The starting design was an 88-residue helical minibinder set against the bacterial transcription elongation factor GreA. Its second helix lay across a surface of target strands and loops, with its third helix alongside. All structures and binding changes described here were computed rather than measured.

Target sequence: MSTDITWLTQEAYDRLEQELDERSGPRRSEITKRIEAAREEGDLKENGGYHAAKEEQGKNEARIRQLKQLLENSRVGAPEAEHDEVAPGKVVTVRFVDFGDEETFLLGSREEAAHASVEVYSPTSPLGQAVLGARIGDTVVYELANGKQVTVEIVAAQPYAG

Starting binder sequence: QSVYELIRRIANNFPNSEVGITFAAYSEPVLEQEGEPLSRGNKERFRKKIRKIIKDYQDDDEADSEKAREARRKVIELMRAILKELSQ

Co-folded model of the target and the binder:
Amino acid sequence: MSTDITWLTQEAYDRLEQELDERSGPRRSEITKRIEAAREEGDLKENGGYHAAKEEQGKNEARIRQLKQLLENSRVGAPEAEHDEVAPGKVVTVRFVDFGDEETFLLGSREEAAHASVEVYSPTSPLGQAVLGARIGDTVVYELANGKQVTVEIVAAQPYAG
Amino acid sequence: QSVYELIRRIANNFPNSEVGITFAAYSEPVLEQEGEPLSRGNKERFRKKIRKIIKDYQDDDEADSEKAREARRKVIELMRAILKELSQ
Repeated sequence: MSTDITWLTQEAYDRLEQELDERSGPRRSEITKRIEAAREEGDLKENGGYHAAKEEQGKNEARIRQLKQLLENSRVGAPEAEHDEVAPGKVVTVRFVDFGDEETFLLGSREEAAHASVEVYSPTSPLGQAVLGARIGDTVVYELANGKQVTVEIVAAQPYAG
Repeated sequence: QSVYELIRRIANNFPNSEVGITFAAYSEPVLEQEGEPLSRGNKERFRKKIRKIIKDYQDDDEADSEKAREARRKVIELMRAILKELSQ
């Protein structure tokens, strides 16, 4: 079994499922109709509509495959983590110790970033990896891509309501 | 130049600048979205972060060396270029 599980809120899962349904149903059918109409014109080498539709078909089918894999390898709902523990699916507030500012973000996937009402950091990002499993009151240190260290304190962690 | 290239320029060329390090830390989620258009909400959130950092760092610090002041000015100039790109 794959160990690569993508954590999703229910809202994100529902949006991805709706996208899958739309792309596998009406969008696929519409693309197919355009391809068939272009074939009936006879000269496919010089038919820009045919080539555009074929390109769109390829992209649509690739996204369908991606969506199926994502949904099949996802977990949905509230995390089992303790109330004050940072885990995927929670909204986390950190304080940047050296800068003095706070940031509030959802610890979630790139798919959630397109629709979230707050900033999203993935569990694989430098900050996301550093805070995963930490508890309120903990201080963690992580490295930026350029090697410089940043220190944060966990101020809050609460389930994301969507 | 794209927003992402400008973000990387700040991180790579000014790794010891305090404002550069602060900006690099706050720009992580934008870099993770490279390849897709930023949503209107994410653009506005990032613009607000940039403006706040500029406001916090634009005043001289008497303890700063001249090298540090020059780096801060250059980083802020690049951050303003990012604001301009985000408004298009």

On the binder's second helix, Ile21, Thr22 and Tyr26 covered a patch around target Phe96 and Phe99, while Glu28 and Pro29 met target Tyr121. Charged side chains of the third helix paired with target Asp101, Glu103 and Glu119, and binder Glu36, in a loop, formed a salt bridge with target Arg110. Each substitution was made in the binder and judged against the working design, the best-ranked sequence up to that point.

The substitution p.Glu28Leu ranked far worse than the starting design. The glutamate had rested against target Tyr121 and Pro126, a pair that might seem to suit a hydrophobic partner. With leucine, however, the binder could not be placed reliably, so there were no new contacts to interpret.

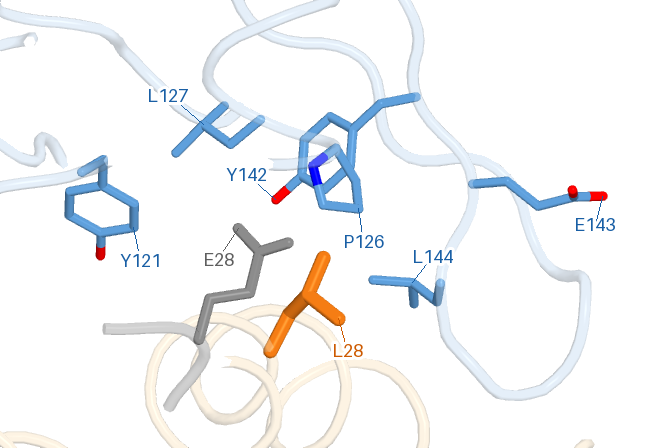
The p.Glu28Leu substitution, with the old side chain in gray, the new one in orange and target residues, including Tyr121, Pro126 and Leu127, in blue. Here and below, any dashes link polar atoms that lie close in one sampled model; the text follows the consensus of the predictions, so the two can differ.

With p.Glu28Met, computed binding went down sharply. Methionine is unbranched and closer to glutamate in reach, yet it too left the binding mode uncertain. A flexible chain beside target Tyr121 and Pro126 was apparently insufficient, which suggested a role for the carboxylate.

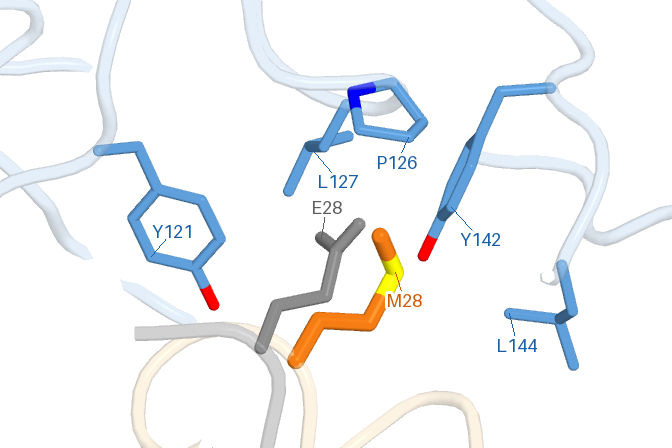
The p.Glu28Met substitution beside target Tyr121, Pro126 and Leu144.

A turn further along the helix, p.Glu32Gly was predicted to destabilize the complex. It removed the side chain that had hydrogen-bonded to target Ser122, and no dependable arrangement of the two proteins emerged. Both the lost bond and glycine's low helix propensity may have contributed.

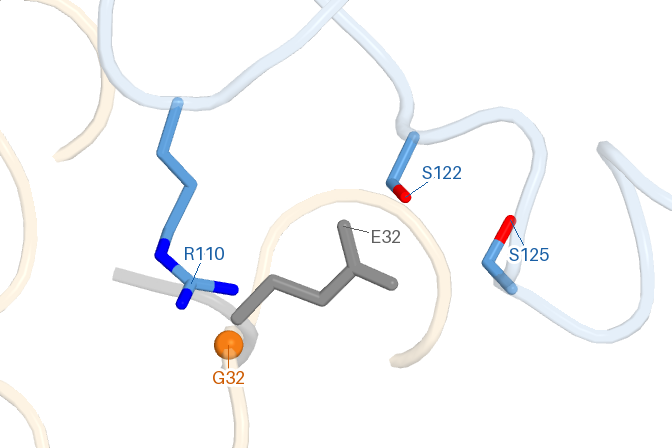
The p.Glu32Gly substitution near target Arg110, Ser122 and Ser125.

The design carrying p.Tyr26His ranked better and became the working design. Tyrosine had lain against target Phe96 and Glu103 and hydrogen-bonded to target Asp101. Histidine preserved these contacts and added a hydrogen bond to Glu103, so its smaller ring, with two nitrogens, seemed well matched to an aromatic site edged by acids. Elsewhere, target Asp101 lost both its salt bridge with binder Lys52 and its unfavorable proximity to binder Asp56.

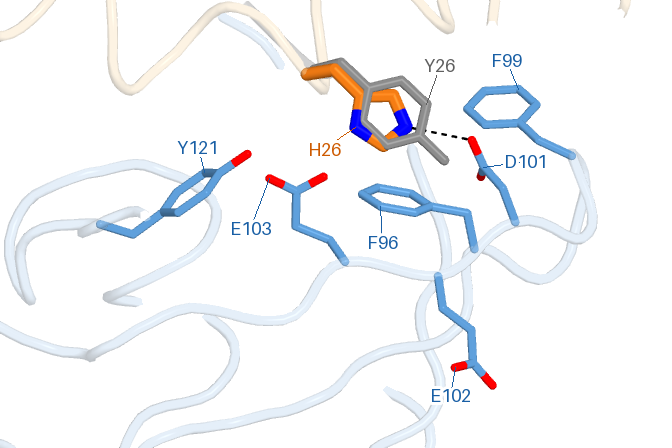
The p.Tyr26His substitution among target Phe96, Asp101 and Glu103.

The modelled interaction became much weaker with p.Gln33Met. This second-helix glutamine had only grazed target Arg110 and Ala113, and the methionine variant had no trustworthy placement on the target. Such light contacts did not explain so large a loss.

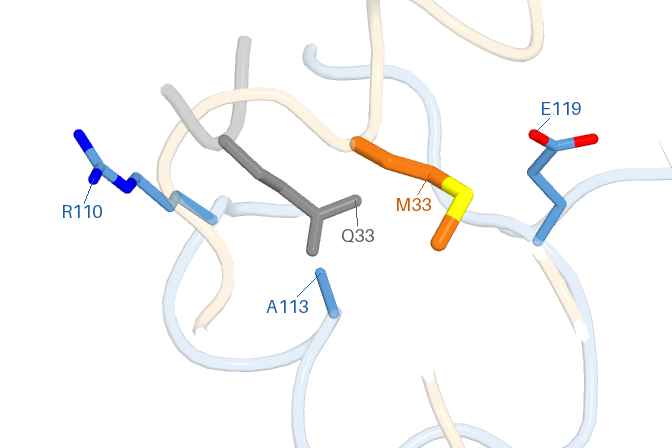
The p.Gln33Met variant laid onto the earlier design's pose, near target Arg110, Ala113 and Glu119.

The p.Glu28Phe design underperformed in silico by a wide margin. The ring retained glutamate's contacts with target Tyr121 and Pro126 and also reached target Tyr142 and Leu144. Broader hydrophobic packing evidently did not replace what the acidic side chain supplied, in line with the leucine and methionine results.

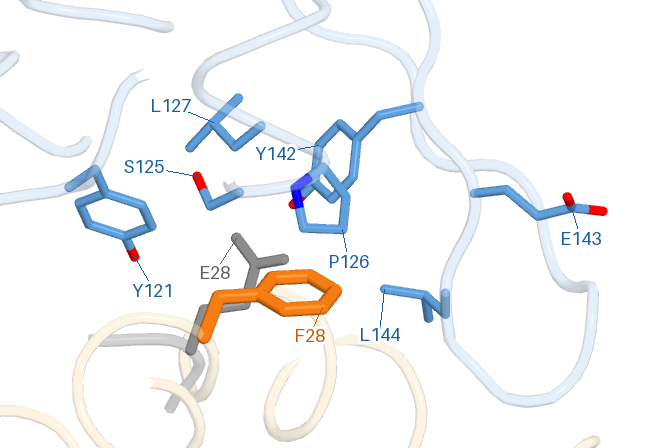
The p.Glu28Phe substitution with target Tyr121, Pro126, Tyr142 and Leu144.

Computed binding went down with p.Glu32Ala. In the working design, the glutamate hydrogen-bonded to target Ser122 and leaned on target Ser125, whereas alanine offered only a backbone hydrogen bond to target Arg110. Since alanine favors helices, the missing side chain was a likelier common cause of this and the glycine result than backbone flexibility.

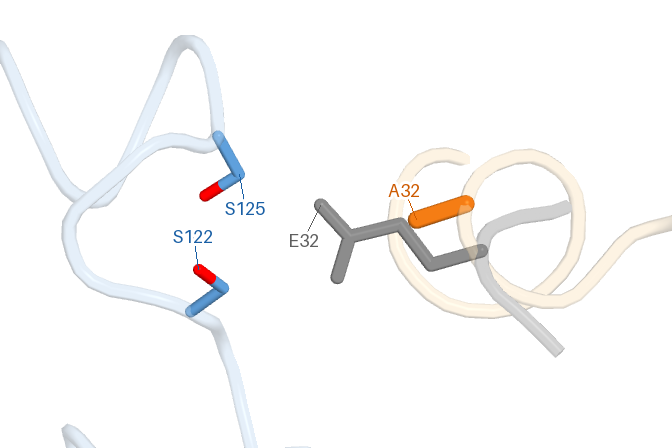
The p.Glu32Ala substitution beside target Ser122 and Ser125.

Near the start of the second helix, p.Ile21Gln ranked worse. Isoleucine had touched both Phe99 and Lys148 of the target. Glutamine kept only Phe99, and although binder Pro15 now met Lys148, this did not compensate. A branched hydrocarbon probably fitted better than a polar amide between an aromatic ring and the aliphatic stem of a lysine.

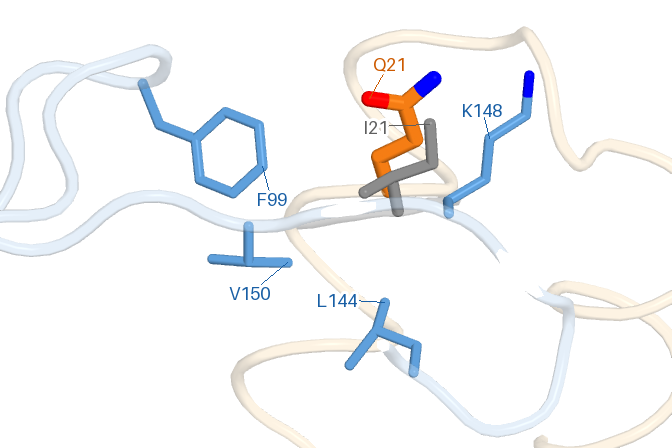
The p.Ile21Gln substitution among target Phe99, Leu144, Lys148 and Val150.

On the third helix, p.Tyr57Phe left computed binding essentially unchanged and was not retained. Tyrosine had made only glancing contact with target Phe99, and phenylalanine had no persistent partner on the target. The hydroxyl at this peripheral position therefore seemed to contribute little.

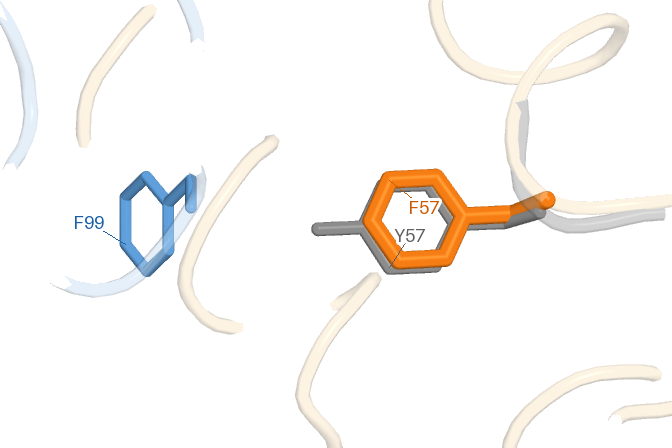
The p.Tyr57Phe substitution near target Phe99.

The p.Asn42Leu design, also altered on the third helix, ranked about level with the working design and was set aside. Leucine could not reproduce asparagine's hydrogen bond to the backbone of target Ala113 and merely brushed target Glu119. Meanwhile, binder Arg45 gained a hydrogen bond to the backbone of target Ala116 and a salt bridge with Glu119, against which binder Lys49 now also packed. These gains may have offset the loss.

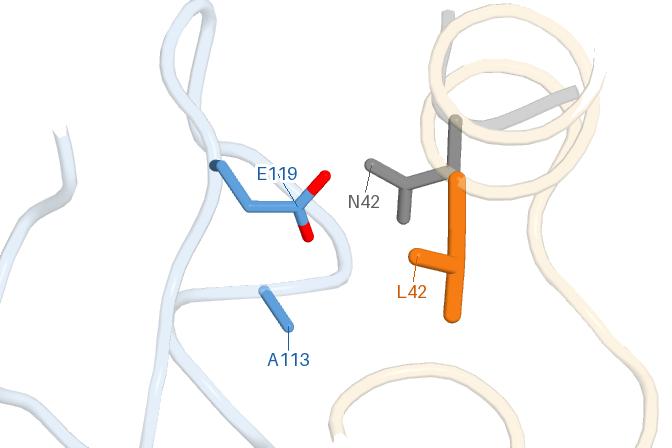
The p.Asn42Leu substitution near target Ala113 and Glu119.

Introducing p.Glu28Ser was predicted to destabilize the complex severely. Serine made no lasting contact where glutamate had met target Tyr121 and Pro126, and binder Glu32 also lost its hydrogen bond to target Ser122. With a short polar residue failing alongside the hydrophobic ones, the position appeared to need both length and a polar or charged tip.

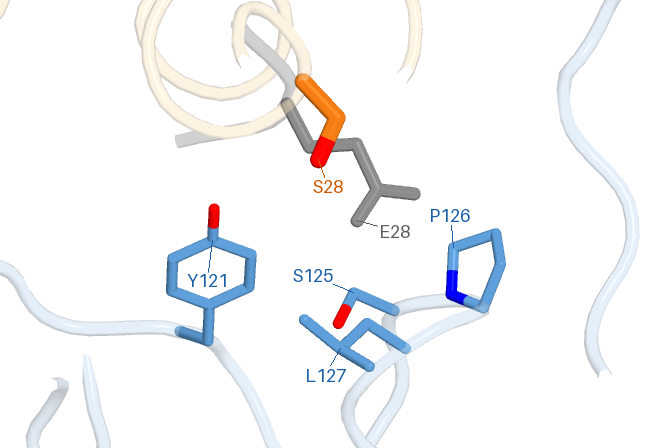
The p.Glu28Ser substitution with target Tyr121, Ser125, Pro126 and Leu127.

In the loop after the second helix, p.Ser39Ile weakened the modelled interaction. Isoleucine settled against target Ala114, which serine had hardly reached. Hydrogen bonds also appeared between the backbone of binder Glu32 and target Arg110, and between binder Arg45 and the backbone of target Ala116. These added contacts did not account for the decline, although a bulky, branched residue may have suited the loop poorly.

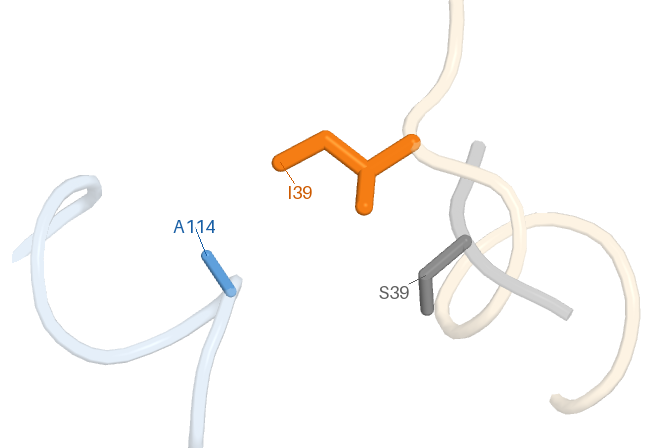
The p.Ser39Ile substitution beside target Ala114.

On the second helix, p.Ala24Leu was predicted to stabilize the complex, and it joined His26 in the working design. Alanine had scarcely reached target Leu144, whereas leucine packed against both Leu144 and Asn146 of the target. Binder Glu28 also gained contact with target Ser125. The larger hydrophobic side chain plausibly filled space that a methyl group had left open.

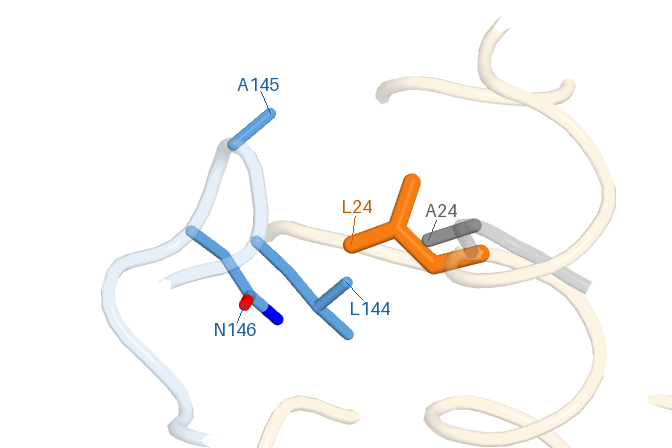
The p.Ala24Leu substitution with target Leu144, Ala145 and Asn146.

The p.Glu32Gln design performed about as well in silico as the working design, which kept its glutamate. The hydrogen bond to target Ser122 gave way to packing against target Ser125 and a bond from the binder's backbone to target Arg110. Set beside glycine and alanine, this suggested that a polar side chain of sufficient length mattered more than the negative charge.

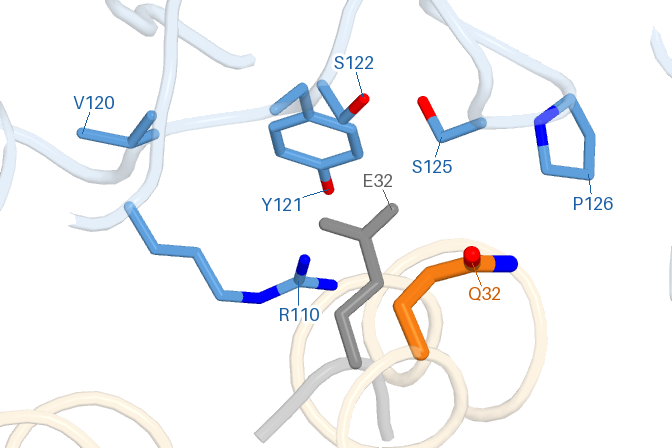
The p.Glu32Gln substitution among target Arg110, Ser122 and Ser125.

With p.Arg45Trp, on the third helix, computed binding fell. Both side chains lay against target Glu119, so no change of partner explained the difference. One possibility was that arginine's positive charge complemented this acidic region even without a salt bridge in the working design, a benefit the neutral indole could not provide.

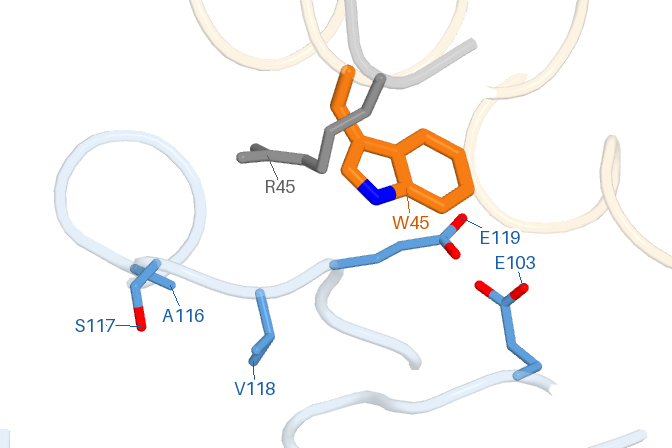
The p.Arg45Trp substitution near target Glu103, Val118 and Glu119.

The substitution p.Glu32Asn ranked far worse. Asparagine lost glutamate's hydrogen bond to target Ser122 without finding another stable contact, and binder Arg45 no longer rested on target Glu119. Its amide sits one methylene closer to the backbone than that of glutamine, which again pointed to reach. The disturbance at Arg45 may help explain why the penalty was larger than those seen for glycine and alanine.

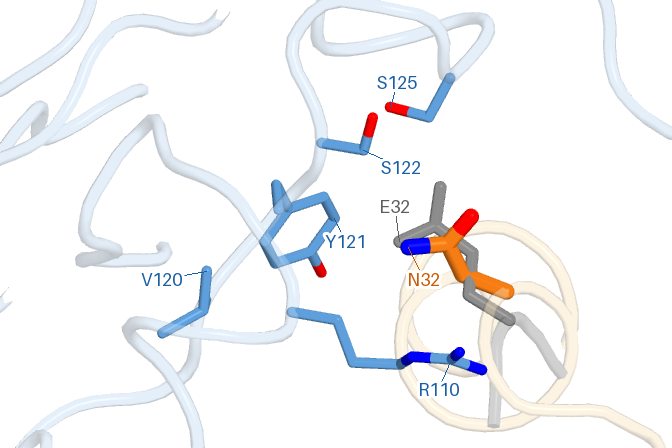
The p.Glu32Asn substitution with target Arg110, Tyr121, Ser122 and Ser125.

With p.Thr22Arg, the modelled interaction grew stronger, and the substitution was carried forward. Threonine, on the second helix, had contacted only target Phe99. Arginine kept that packing and extended to target Asp101 to form a salt bridge, although binder Glu28 lost its contact with target Ser125. A long aliphatic stem ending in a positive charge seemed to suit an aromatic ring with an acid just beyond it.

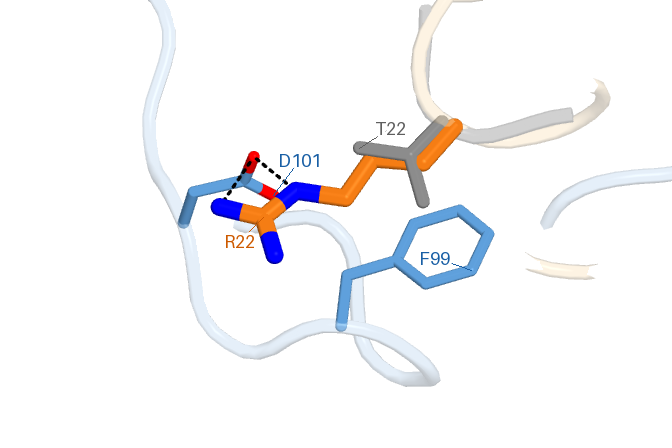
The p.Thr22Arg substitution beside target Phe99 and Asp101.

The p.Glu18Pro design showed no appreciable change in computed binding and was not adopted. Glutamate had lain against target Phe99, which proline only skimmed. That contact appeared dispensable, and the position at the beginning of the second helix was one where proline is often tolerated.

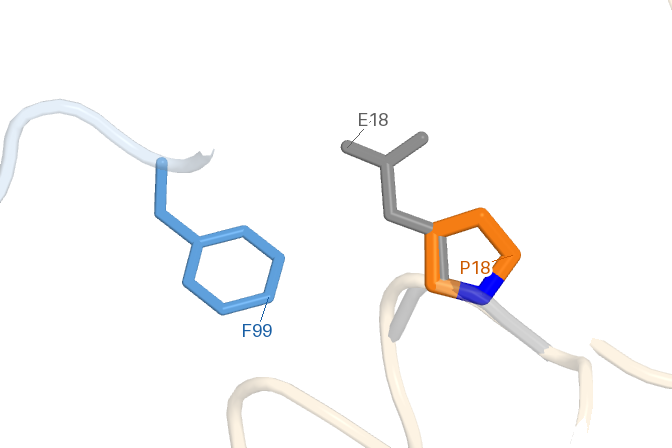
The p.Glu18Pro substitution near target Phe99.

The best design overall combined p.Thr22Arg, p.Ala24Leu and p.Tyr26His. It ranked far better than the starting design, and its interface was predicted with confidence.

Final binder sequence: QSVYELIRRIANNFPNSEVGIRFLAHSEPVLEQEGEPLSRGNKERFRKKIRKIIKDYQDDDEADSEKAREARRKVIELMRAILKELSQ

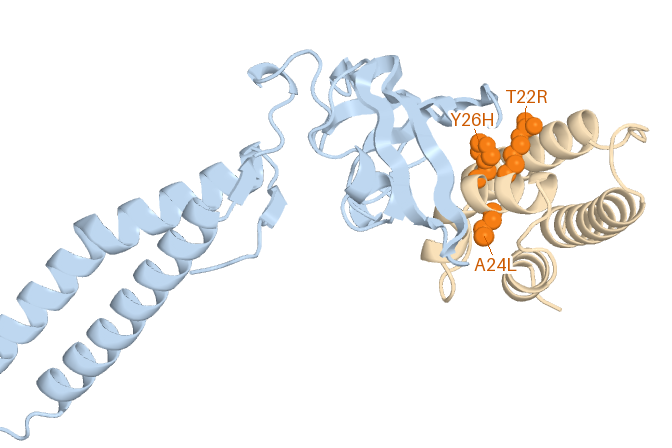
The whole final complex, with the target in pale blue, the binder in pale orange and the side chains that differ from the start as orange spheres.

Taken together, the predictions favored a binder whose second helix matched GreA's mixture of hydrophobic and acidic groups. Hydrophobic side chains suited binder positions 21 and 24, with Ile21 against target Phe99 and Lys148 and Leu24 against target Leu144 and Asn146, while binder Ala25 met target Phe96 and Leu144. Where the target's phenylalanines bordered Asp101 and Glu103, the preferred residues could both pack and bond, as binder Arg22 and His26 did. Position 28 favored glutamate over every alternative tried. In the final model it lay against target Tyr121 and Pro126 and hydrogen-bonded to the backbone of target Leu127, a plausible reason for that preference. Position 32 favored a long polar residue, glutamate or glutamine, although it was not among the final model's steady contacts.

Around this core, the final model paired binder Glu36 with target Arg110 and binder Lys49 with target Glu103 and Glu119, though neither binder position was varied. The substitutions tried at binder positions 18, 42 and 57 made little difference. The predictions disfavored hydrophobic or short residues at position 28, shorter side chains at 32, glutamine at 21, methionine at 33, isoleucine at 39 and tryptophan in place of Arg45. Added hydrophobic bulk was favored at position 24, where a small nonpolar residue faced a target leucine, but brought no predicted gain wherever it displaced a polar or charged side chain.